# Maturing a nanobody in silico against a bean lipid-transfer-like protein

The surface the binder covers is a mixed one: helices offer an oily patch edged with polar groups, and nearby loops add an exposed aromatic ring, backbone groups and charges of both signs. It belongs to a bifunctional inhibitor/plant lipid transfer protein/seed storage helical domain-containing protein from the common bean, Phaseolus vulgaris. The binder is a nanobody, which reaches this surface with its three CDR loops and some framework residues.

All structures and binding effects here are model predictions, not measurements, and experiments could turn out differently.

Both chains are numbered sequentially from their first residue, not by an antibody scheme.

Target sequence: MVWPTRLSEGQMPASCDEYNPLFSPCVPYLVNPDFGIPSPRCCAGAAQVFGKANNPAAIQKLCTCLVVTMPSLSFKPQKLTQLSAACKIKLLFPIDKCIKA

Starting nanobody, the first reference: QVQLQESGGGLVQAGGSLRLSCAASGISSLGLMVAWYRQTPGKQRERIAIIDEEERTSYVDSVKGRFTISRDDAKNTMYLQMNSLIPEDTAVYYCNLVRLLGGRLRNFWGRGTQVTVSS

The predicted pose of the binder on its target:
């Protein structure tokens, strides 16, 4: 896949900036089929990101940011749905609905 | 401001080896993830090797055991050691890095270097 670096960066909403520092350590896990577990930094950031998604508006915002990010990074949808279990994070919303919507 | 420059490509006979380098300038560190991609004419770029900040690696099956990705954060440089080359490895090779800059994830790409493996 050709990575359209300019287009991908120009399409990222500014509202996603609160998630990026926390979630970015998860990028290698999410984009790579061979990485079997997330890093400790990924899990720490994911716990904070998922904790912020504690109401319908916050969940919708997180879903939007994930959907915008997937094409530019070749996200593996299965890795995203597996992330909370792999980090042992209690998830309070069905994250699979973000990636299937 | 950020620039990636590949080097070390060229013509090599089947069974030979090459070491590609990718030097990054305009940044203080390589960041979250560095990768090598390759592209043949008429096809999309394929990510063939990846290494993260903890030096965990992954490879596509076609290069496993033959190629080794590495990073030298002190020199802001990443490498791809390519051994046991075959004609099917002929492609333009691109380095890629992903960094968090100003709160945003940024992809950076090199210009590419040609690798040609003769039979």
């Amino acid at each position: 896949m050709v990575w359209p670096t300019r287009l991908s960066e120009g399409q990222m909403p500014a509202s996603c900036d609160e998630y990026n520092p926390l979630f970015s350590p998860c990028v290698p896990y999410l984009v790579n089929p061979d990485f079997g577990i997330p890093s400790p930094r990924c899990c720490a950031g994911a716990a904070q990101v998922f904790g912020k998604a504690n109401n319908p508006a916050a969940i919708q915002k997180l879903c939007t940011c994930l959907v915008v990010t997937m094409p530019s990074l070749s996200f593996k949808p299965q890795k995203l749905t597996q992330l909370s279990a792999a980090c042992k994070i209690k998830l309070l919303f069905p994250i699979d609905k973000c990636i299937k919507a | 401001q950020v620039q990636l420059q590949e080097s070390g490509g060229g013509l090599v006979q089947a069974g030979g080896s090459l070491r590609l380098s990718c030097a990054a300038s305009g940044i203080s560190s390589l960041g979250l993830m560095v990768a090598w991609y390759r592209q043949t004419p008429g096809k999309q770029r394929e990510r063939i090797a990846i290494i993260d900040e903890e030096e965990r690696t992954s490879y596509v099956d076609s290069v496993k055991g033959r190629f080794t990705i590495s990073r030298d954060d002190a020199k802001n440089t990443m490498y791809l050691q390519m051994n046991s080359l075959i004609p099917e490895d002929t492609a333009v090779y691109y380095c890629n890095l992903v960094r968090l800059l100003g709160g945003r994830l940024r992809n950076f790409w090199g210009r590419g270097t040609q690798v040609t493996v003769s039979s």

## p.Met33Leu, p.Glu53Gln, p.Glu54Tyr and p.Leu105Asn

In the binder, Met33 (CDR1) sits against target Val27, Pro28 and Val31. In CDR2, Glu53 forms a salt bridge with Arg41, while Glu54 only grazes Ser39 and Pro40. Leu105 (CDR3) rests on Ser24.

Think of this four-mutation variant as a predicted downgrade to binding; the reference stays. The model finds no dependable placement for it, so its new contacts cannot be read. One likely factor is that Gln53 has no charge to offer Arg41, but the mutations cannot be judged separately.

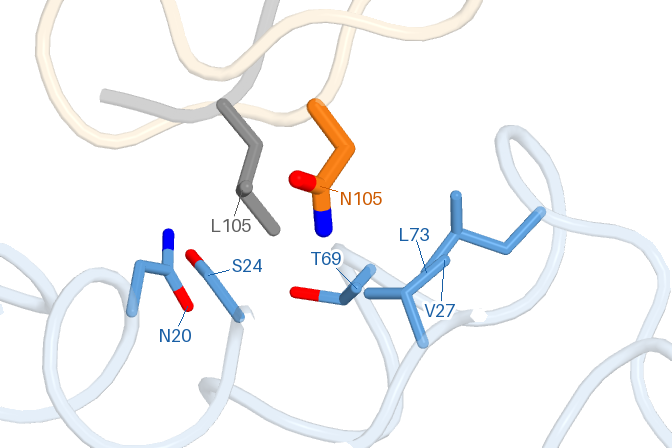
Close-up of p.Leu105Asn, with the old side chain in gray, the new one in orange and target residues Asn20, Ser24, Val27, Thr69 and Leu73 in blue. Throughout, dashed lines are the polar contacts of just the one model drawn; only those that persist from model to model count as bonds in the text.

## p.Arg56Met

Arg56, in CDR2, lies against target Phe35 and Ser39, and its side chain hydrogen-bonds to the backbone of Ile37.

With p.Arg56Met, the predicted hold of the binder on the target loosens, and the reference is kept. The variant's pose is too uncertain to show what Met56 touches. Methionine can still offer bulk to Phe35, but it lacks arginine's charge and hydrogen-bonding group, which probably matters here.

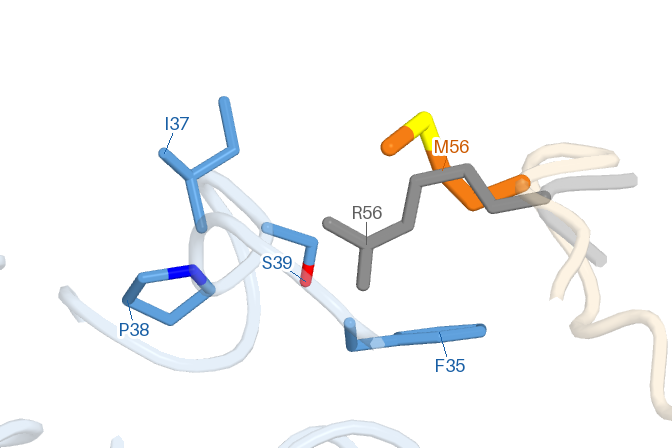
Close-up of p.Arg56Met beside target residues Phe35, Ile37, Pro38 and Ser39.

## p.Leu32Met, p.Thr57Asp, p.Gly103Leu and p.Asn107Glu

Leu32 (CDR1) touches target Ser24, and Thr57 (CDR2) has slight contact with Phe35. In CDR3, Gly103 and Asn107 use their backbones to hydrogen-bond to Asn20 and Glu9, respectively.

Entry p.Leu32Met, p.Thr57Asp, p.Gly103Leu, p.Asn107Glu — predicted effect: unfavorable for binding. The reference does not change. No trustworthy pose emerges, so the fate of these contacts is unknown. Glu107 may bring a negative charge close to the target's own Glu9, though nothing here isolates that mutation.

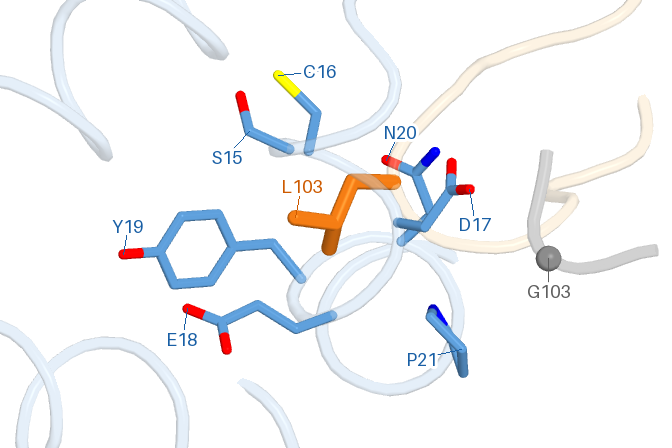
Close-up of p.Gly103Leu, with the variant laid onto the reference's pose, near target residues Ser15, Cys16, Asp17, Glu18, Tyr19, Asn20 and Pro21.

## p.Leu32Tyr and p.Arg56Met

This variant pairs p.Arg56Met, already seen alone, with a new CDR1 mutation. Leu32 touches target Ser24; Arg56 holds Phe35, Ser39 and the backbone of Ile37.

For binding to the target, the pair is predicted to be detrimental, so the reference remains. Again the model commits to no clear arrangement. Losing Arg56 probably contributes, since p.Arg56Met is unfavorable by itself; what Tyr32 adds or costs stays open.

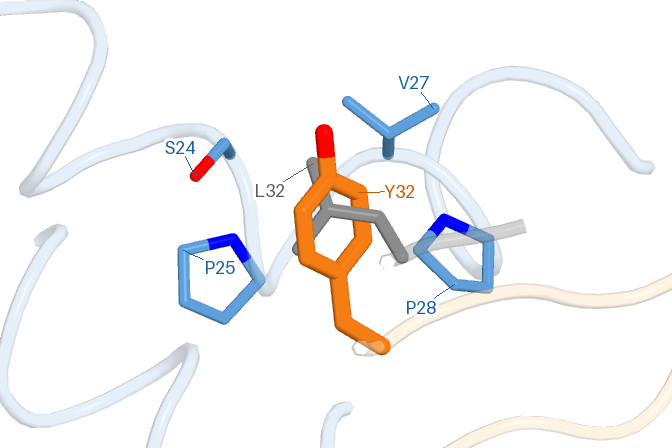
Close-up of p.Leu32Tyr near target residues Ser24, Pro25, Val27 and Pro28.

## p.Leu105Trp

Leu105, in CDR3, rests on target Ser24 in the reference. Tryptophan replaces it with a much larger aromatic side chain.

Against the target, p.Leu105Trp makes for a binder predicted to be about unchanged, and it is not carried forward. Trp105 reaches Val27 and Leu73 as well as Ser24, but the pose shifts and Arg104 loses its hydrogen bond to the backbone of Met12. That loss may offset the wider apolar contact.

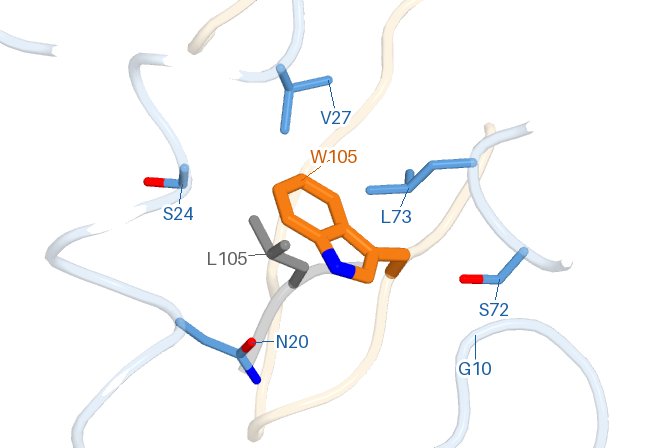
Close-up of p.Leu105Trp near target residues Gly10, Asn20, Ser24, Val27, Ser72 and Leu73.

## p.Leu105Phe

The same position now receives phenylalanine, which is aromatic but smaller than tryptophan. The residue it replaces is again Leu105, resting on target Ser24.

Think of p.Leu105Phe as a predicted upgrade to binding; it is carried forward in the new reference. Phe105 contacts Asn20, Ser24, Val27, Thr69 and Leu73, while Met33 gives up its contact with Val27. The likely gain is the broader apolar surface that the ring offers to Val27 and Leu73.

## p.Ile50Asp and p.Glu54Asp

Both mutations fall in CDR2. Ile50 has slight contact with target Asn32, and Glu54 grazes Ser39 and Pro40.

With p.Ile50Asp and p.Glu54Asp, the hold of the binder on the target is predicted to be about unchanged, so the Phe105 reference stays. Yet Asp50 hydrogen-bonds to Asn32, and Asp54 forms a salt bridge with Arg41. The contacts alone do not explain why these additions bring no overall gain.

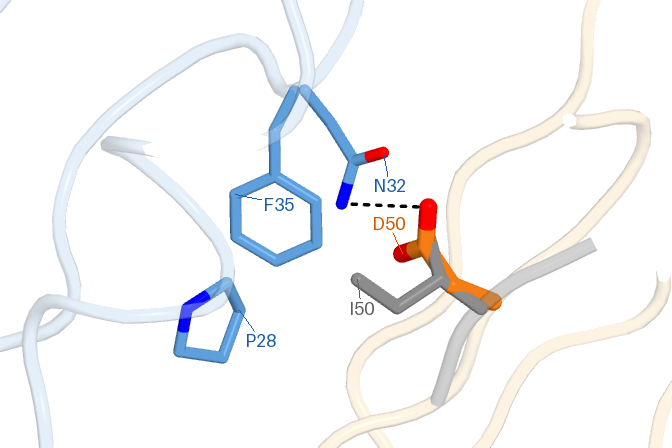
Close-up of p.Ile50Asp near target residues Pro28, Asn32 and Phe35.

## p.Met33Asn, p.Ile50Asp, p.Asp52Met and p.Phe105Leu

Met33 touches target Pro28 and Val31, Ile50 grazes Asn32, and Asp52 (CDR2) rests on Pro28. Phe105 spans Asn20, Ser24, Val27, Thr69 and Leu73.

Entry p.Met33Asn, p.Ile50Asp, p.Asp52Met, p.Phe105Leu — predicted effect: strongly unfavorable for binding. The reference is retained. The model gives no reliable pose. Returning residue 105 to leucine removes an aromatic ring that helps when tested alone, so it probably contributes, but the other three mutations may matter as much.

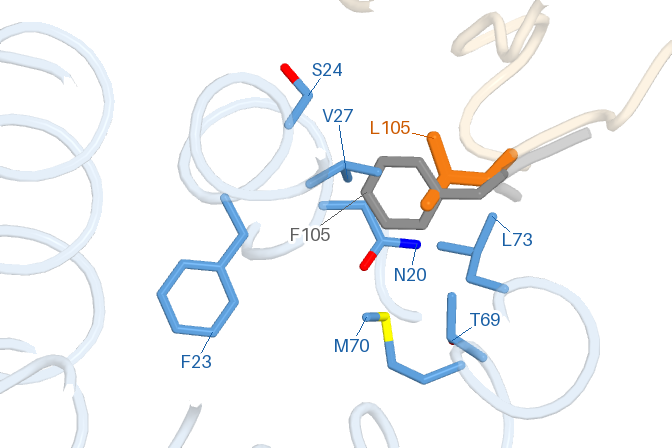
Close-up of p.Phe105Leu, with the variant laid onto the reference's pose, near target residues Asn20, Phe23, Ser24, Val27, Thr69, Met70 and Leu73.

## p.Leu32Val, p.Gly103Arg and p.Arg104Glu

Leu32 touches target Ser24 and Val27. Gly103 hydrogen-bonds to Asn20 through its backbone, and neighboring Arg104 has only slight contact with Asn20.

For binding to the target, this triple variant is predicted to be beneficial, and all three mutations enter the new reference. Val32 keeps both of its predecessor's contacts. Arg103 forms a salt bridge with Asp17, hydrogen-bonds to the backbone of Met12, and lies against Met12, Ala14, Cys16 and Asp17, while its own backbone still bonds to Asn20. Glu104 meets Met12, and framework Arg47 gains contact with Asn32. The opposite charges of Arg103 and Asp17 offer a plausible reason, but the gain belongs to the set.

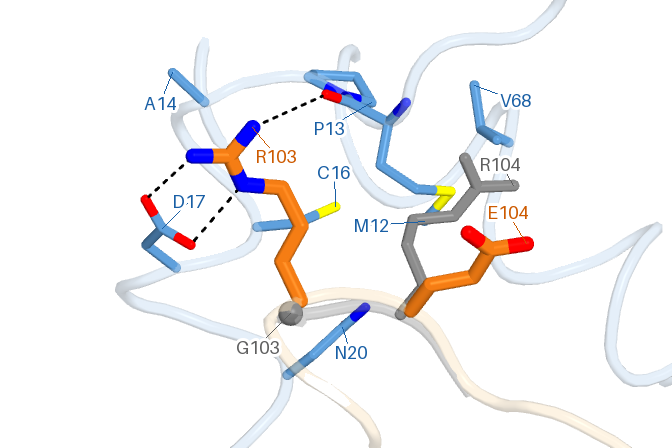
Close-up of p.Gly103Arg and p.Arg104Glu near target residues Met12, Pro13, Ala14, Cys16, Asp17, Asn20 and Val68.

## p.Val32Thr, p.Thr57Leu, p.Ser58Gly and p.Leu100His

Val32 touches target Ser24 and Val27, and Thr57 grazes Phe35. Ser58 (CDR2) hydrogen-bonds to the backbone of Asp34 and rests on Phe35. Leu100 (CDR3) lies against Asn20 and Pro21.

Against the target, this quadruple variant makes for a much worse binder by prediction; the reference holds. Its placement is unresolved. Glycine has no side chain with which to replace the hydrogen bond made by Ser58, a likely cost, but the share of each mutation is unknown.

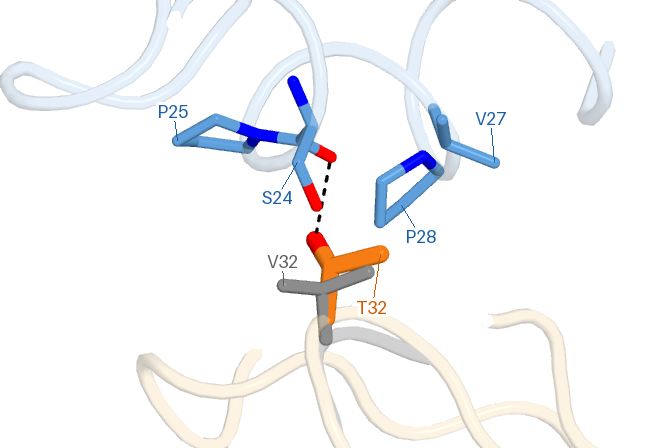
Close-up of p.Val32Thr near target residues Ser24, Pro25, Val27 and Pro28.

## p.Phe105Pro

Phe105 spans target Asn20, Ser24, Val27, Thr69 and Leu73. Here proline takes its place, with nothing else altered.

Think of p.Phe105Pro as a large predicted downgrade to binding; Phe105 stays in the reference. Pro105 touches Met12 and Ser72 instead. Val32, Met33 and Leu100 pick up Pro25, Val27 and Ser24, respectively, but Ile50 loses Phe35, Leu100 loses Pro21 and Arg103 loses Cys16. Proline's smaller, non-aromatic side chain probably cannot replace phenylalanine's apolar cover.

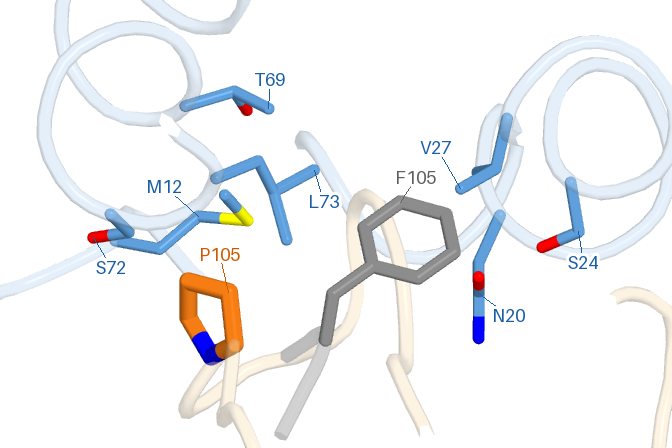
Close-up of p.Phe105Pro near target residues Met12, Asn20, Ser24, Val27, Thr69, Ser72 and Leu73.

## p.Val32Leu

This single mutation restores the original CDR1 leucine while leaving the rest of the reference intact. Val32 touches target Ser24 and Val27.

With p.Val32Leu, the predicted hold of the binder on the target loosens greatly, so valine is kept. Leu32 retains Ser24 but not Val27, and Arg103 loses its contact with Cys16. Leucine's extra bulk may suit this setting poorly, though such modest contact changes do not fully explain so large a drop.

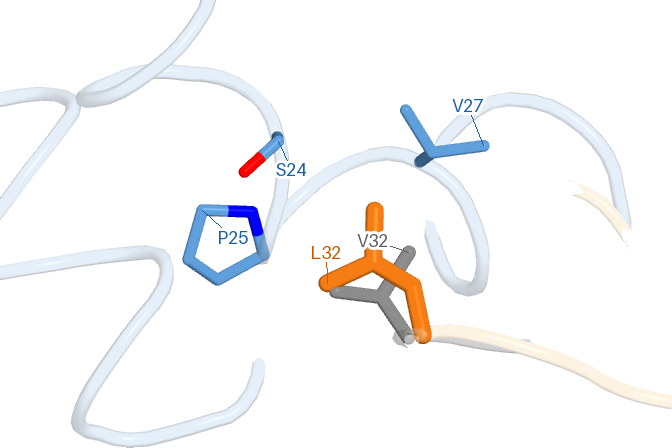
Close-up of p.Val32Leu near target residues Ser24, Pro25 and Val27.

## p.Val32Ala and p.Arg56Tyr

Val32 touches target Ser24 and Val27. Arg56 holds Phe35 and Ser39 and hydrogen-bonds to the backbone of Ile37.

Entry p.Val32Ala, p.Arg56Tyr — predicted effect: strongly unfavorable for binding. Neither mutation is kept. Ala32 only skims Ser24, Pro25 and Pro28, and Tyr56 has slight contact with Phe35 and Pro40. Contacts from Arg103 to Cys16 and from Glu104 to Met12 also disappear. Alanine's small size probably leaves less apolar contact, but the two mutations cannot be separated.

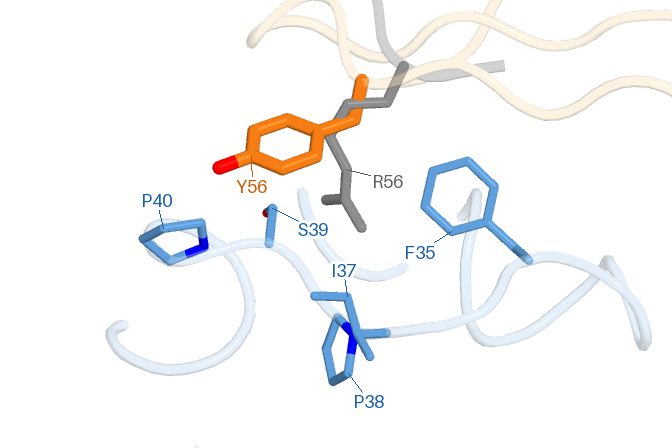
Close-up of p.Arg56Tyr near target residues Phe35, Ile37, Pro38, Ser39 and Pro40.

## p.Asp52Thr, p.Glu53Arg, p.Ser58Asn and p.Asn107Val

Asp52 rests on target Pro28 and Phe35, and Glu53 forms its salt bridge with Arg41. Ser58 bonds to the backbone of Asp34 and touches Phe35, while Asn107 grazes Ser72.

For binding to the target, this combination is predicted to be detrimental, and the reference stands. Thr52, Asn58 and Val107 keep their predecessors' contacts, but Arg53 finds no lasting partner and Arg103 loses Cys16. Replacing Glu53 with a positive residue near Arg41 probably turns attraction into repulsion, although the result still belongs to the whole set.

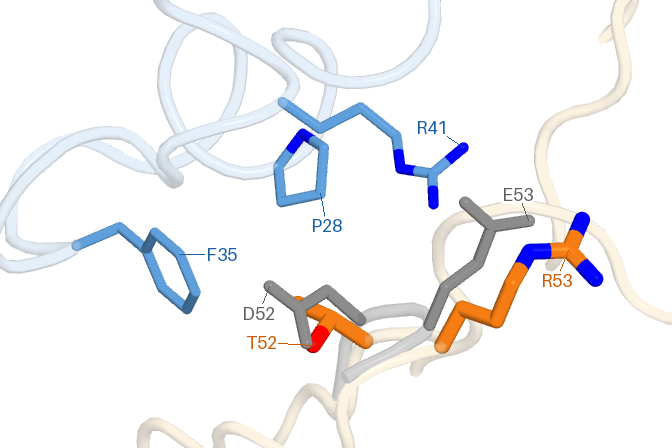
Close-up of p.Asp52Thr and p.Glu53Arg near target residues Pro28, Phe35 and Arg41.

## p.Val98Glu and p.Arg103Gly

Val98, in CDR3, has slight contact with target Val27 and Leu73. Arg103 holds Asp17 by a salt bridge, bonds to the backbones of Met12 and Asn20, and lies against Met12, Ala14, Cys16 and Asp17.

Against the target, the pair makes for a much worse binder in the model's prediction, and the reference is unchanged. No firm pose supports a reading of the new contacts. Gly103 has no charged side chain for Asp17, a likely loss, but Glu98 also places a charge near apolar residues.

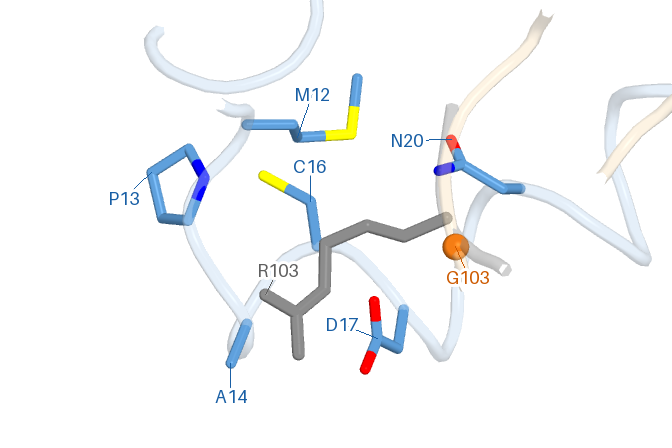
Close-up of p.Arg103Gly near target residues Met12, Pro13, Ala14, Cys16, Asp17 and Asn20.

## p.Arg56Gly and p.Arg103Val

Two arginines go at once. Arg56 serves target Phe35, Ser39 and the backbone of Ile37; Arg103 serves Asp17, the Met12 backbone and their neighbors.

Think of this pair as a large predicted downgrade to binding; both arginines stay. Gly56 merely brushes Phe35. Val103 keeps contact with Met12, Cys16 and Asp17, and its backbone still bonds to Asn20, but the salt bridge is gone. An uncharged valine cannot restore that attraction, which probably matters alongside the loss of Arg56.

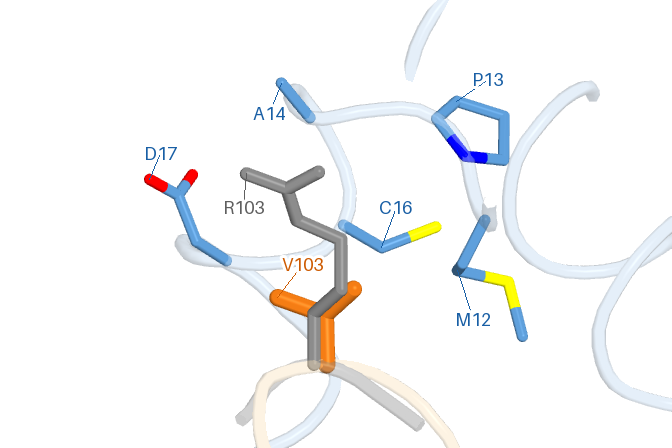
Close-up of p.Arg103Val near target residues Met12, Pro13, Ala14, Cys16 and Asp17.

## p.Val32Leu, p.Arg103Gly, p.Glu104Lys and p.Phe105Leu

Three of these mutations restore starting residues; Lys104 is new. Val32 touches target Ser24 and Val27, Arg103 engages Asp17 and the Met12 region, Glu104 meets Met12, and Phe105 covers the patch around Val27 and Leu73.

With all four, the predicted hold of the binder on the target loosens greatly, and the reference remains. Leu32 keeps its two contacts, Gly103 barely reaches Asn20, Lys104 has no stable partner, and Leu105 retains only Val27 and Leu73. Loss of both the Arg103 charge and the Phe105 ring is a likely cause, with no way to apportion it.

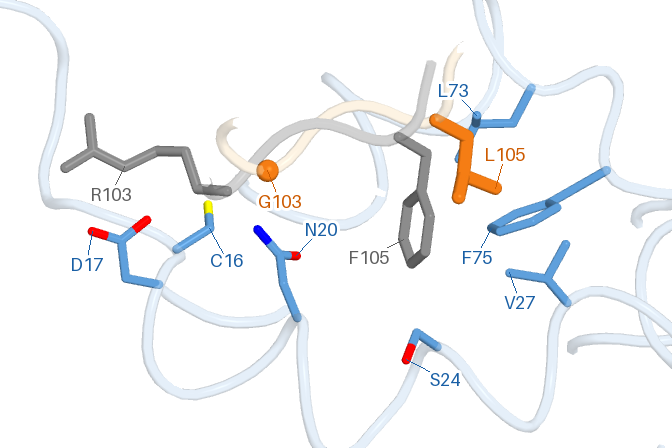
Close-up of p.Phe105Leu and p.Arg103Gly near target residues Cys16, Asp17, Asn20, Ser24, Val27, Leu73 and Phe75.

## p.Glu54Asp and p.Phe105Trp

Glu54 grazes target Ser39, Pro40 and Arg41. Phe105 contacts Asn20, Ser24, Val27, Thr69 and Leu73.

Entry p.Glu54Asp, p.Phe105Trp — predicted effect: favorable for binding. Both mutations join the new reference. Asp54 forms a salt bridge with Arg41, and Glu53 also comes to rest on that residue. Trp105 keeps all of phenylalanine's contacts except Asn20. Arg103 gains a backbone-to-backbone hydrogen bond with Met12 but loses packing against Cys16 and Asp17, and Leu100 loses Pro21. The new charge pairing is a plausible contributor, though the pair shares the credit.

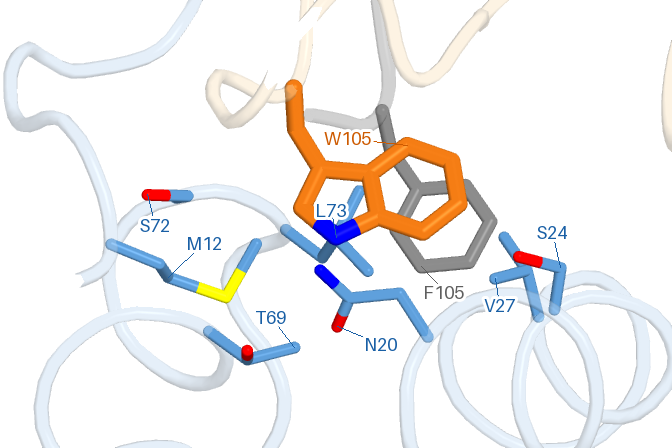
Close-up of p.Phe105Trp near target residues Met12, Asn20, Ser24, Val27, Thr69, Ser72 and Leu73.

## p.Ile50Thr, p.Ser58Thr, p.Leu101Val and p.Glu104Lys

Ile50 lies against target Asn32 and Phe35, and Ser58 against Phe35. In CDR3, Leu101 has no steady target contact, and Glu104 touches Gln11.

For binding to the target, this quadruple variant is predicted to be beneficial, and all four mutations are carried forward. Thr50 and Thr58 each hydrogen-bond to Asn32, and Thr58 also rests on Asp34 and Phe35. Val101 still has no steady contact, Lys104 only skims Glu9, Gly10 and Gln11, and Glu53 loses its packing on Arg41. The threonines' polar groups suit Asn32, a likely source of the gain, but the set is not separated.

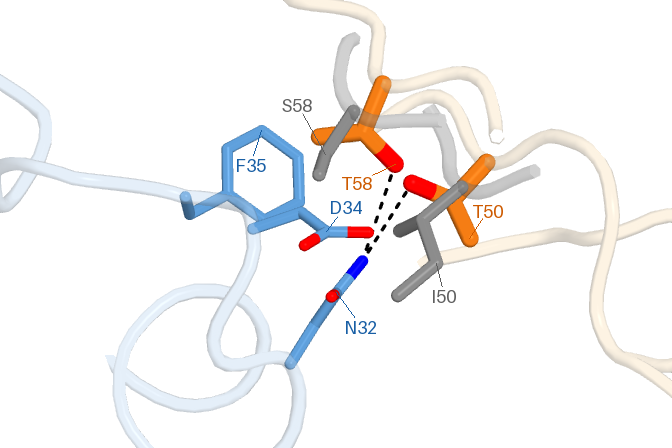
Close-up of p.Ser58Thr and p.Ile50Thr near target residues Asn32, Asp34 and Phe35.

## The overall best design

The last reference is the overall best, predicted to bind far better than the starting nanobody. Relative to that start, it carries p.Leu32Val, p.Ile50Thr, p.Glu54Asp, p.Ser58Thr, p.Leu101Val, p.Gly103Arg, p.Arg104Lys and p.Leu105Trp.

Final sequence: QVQLQESGGGLVQAGGSLRLSCAASGISSLGVMVAWYRQTPGKQRERIATIDEDERTTYVDSVKGRFTISRDDAKNTMYLQMNSLIPEDTAVYYCNLVRLVGRKWRNFWGRGTQVTVSS

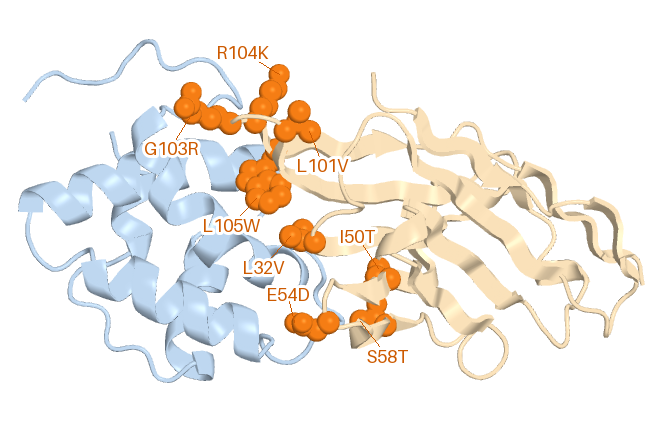
The whole final complex, with the target in pale blue, the binder in pale orange and the side chains that differ from the start as orange spheres.

## What this target wants from a binder

The predictions favor a broad aromatic side chain at binder position 105, over target Ser24, Val27 and Leu73. Phenylalanine beats leucine and proline in single-mutation comparisons. Tryptophan is neutral against the starting leucine and appears in a better design only alongside Asp54, so its edge over phenylalanine is unproven. Nearby, position 32 favors valine: restoring leucine alone is costly once Arg103 and Glu104 are present, while alanine and threonine appear only in weaker combinations.

At position 56, the predictions favor arginine, which reaches Phe35, Ser39 and the Ile37 backbone; methionine alone is worse. Arginine at 103 suits Asp17, and every variant that removes it scores poorly, but always with other mutations present. Acidic residues at 53 and 54 suit Arg41, with the same caution: Asp54 is neutral in one combination and favorable in another. Small polar threonines at 50 and 58 match Asn32, again only as part of a set.

The predictions advise against proline at 105, against giving up Arg56, and, less certainly, against placing positive charge at 53 or removing it at 103. Position 104 remains unsettled, since lysine appears in both a weaker and a stronger combination. A new contact is not a guarantee either: Asp50 gains a hydrogen bond without a predicted benefit. Whether any of these designs truly binds remains for experiment to show.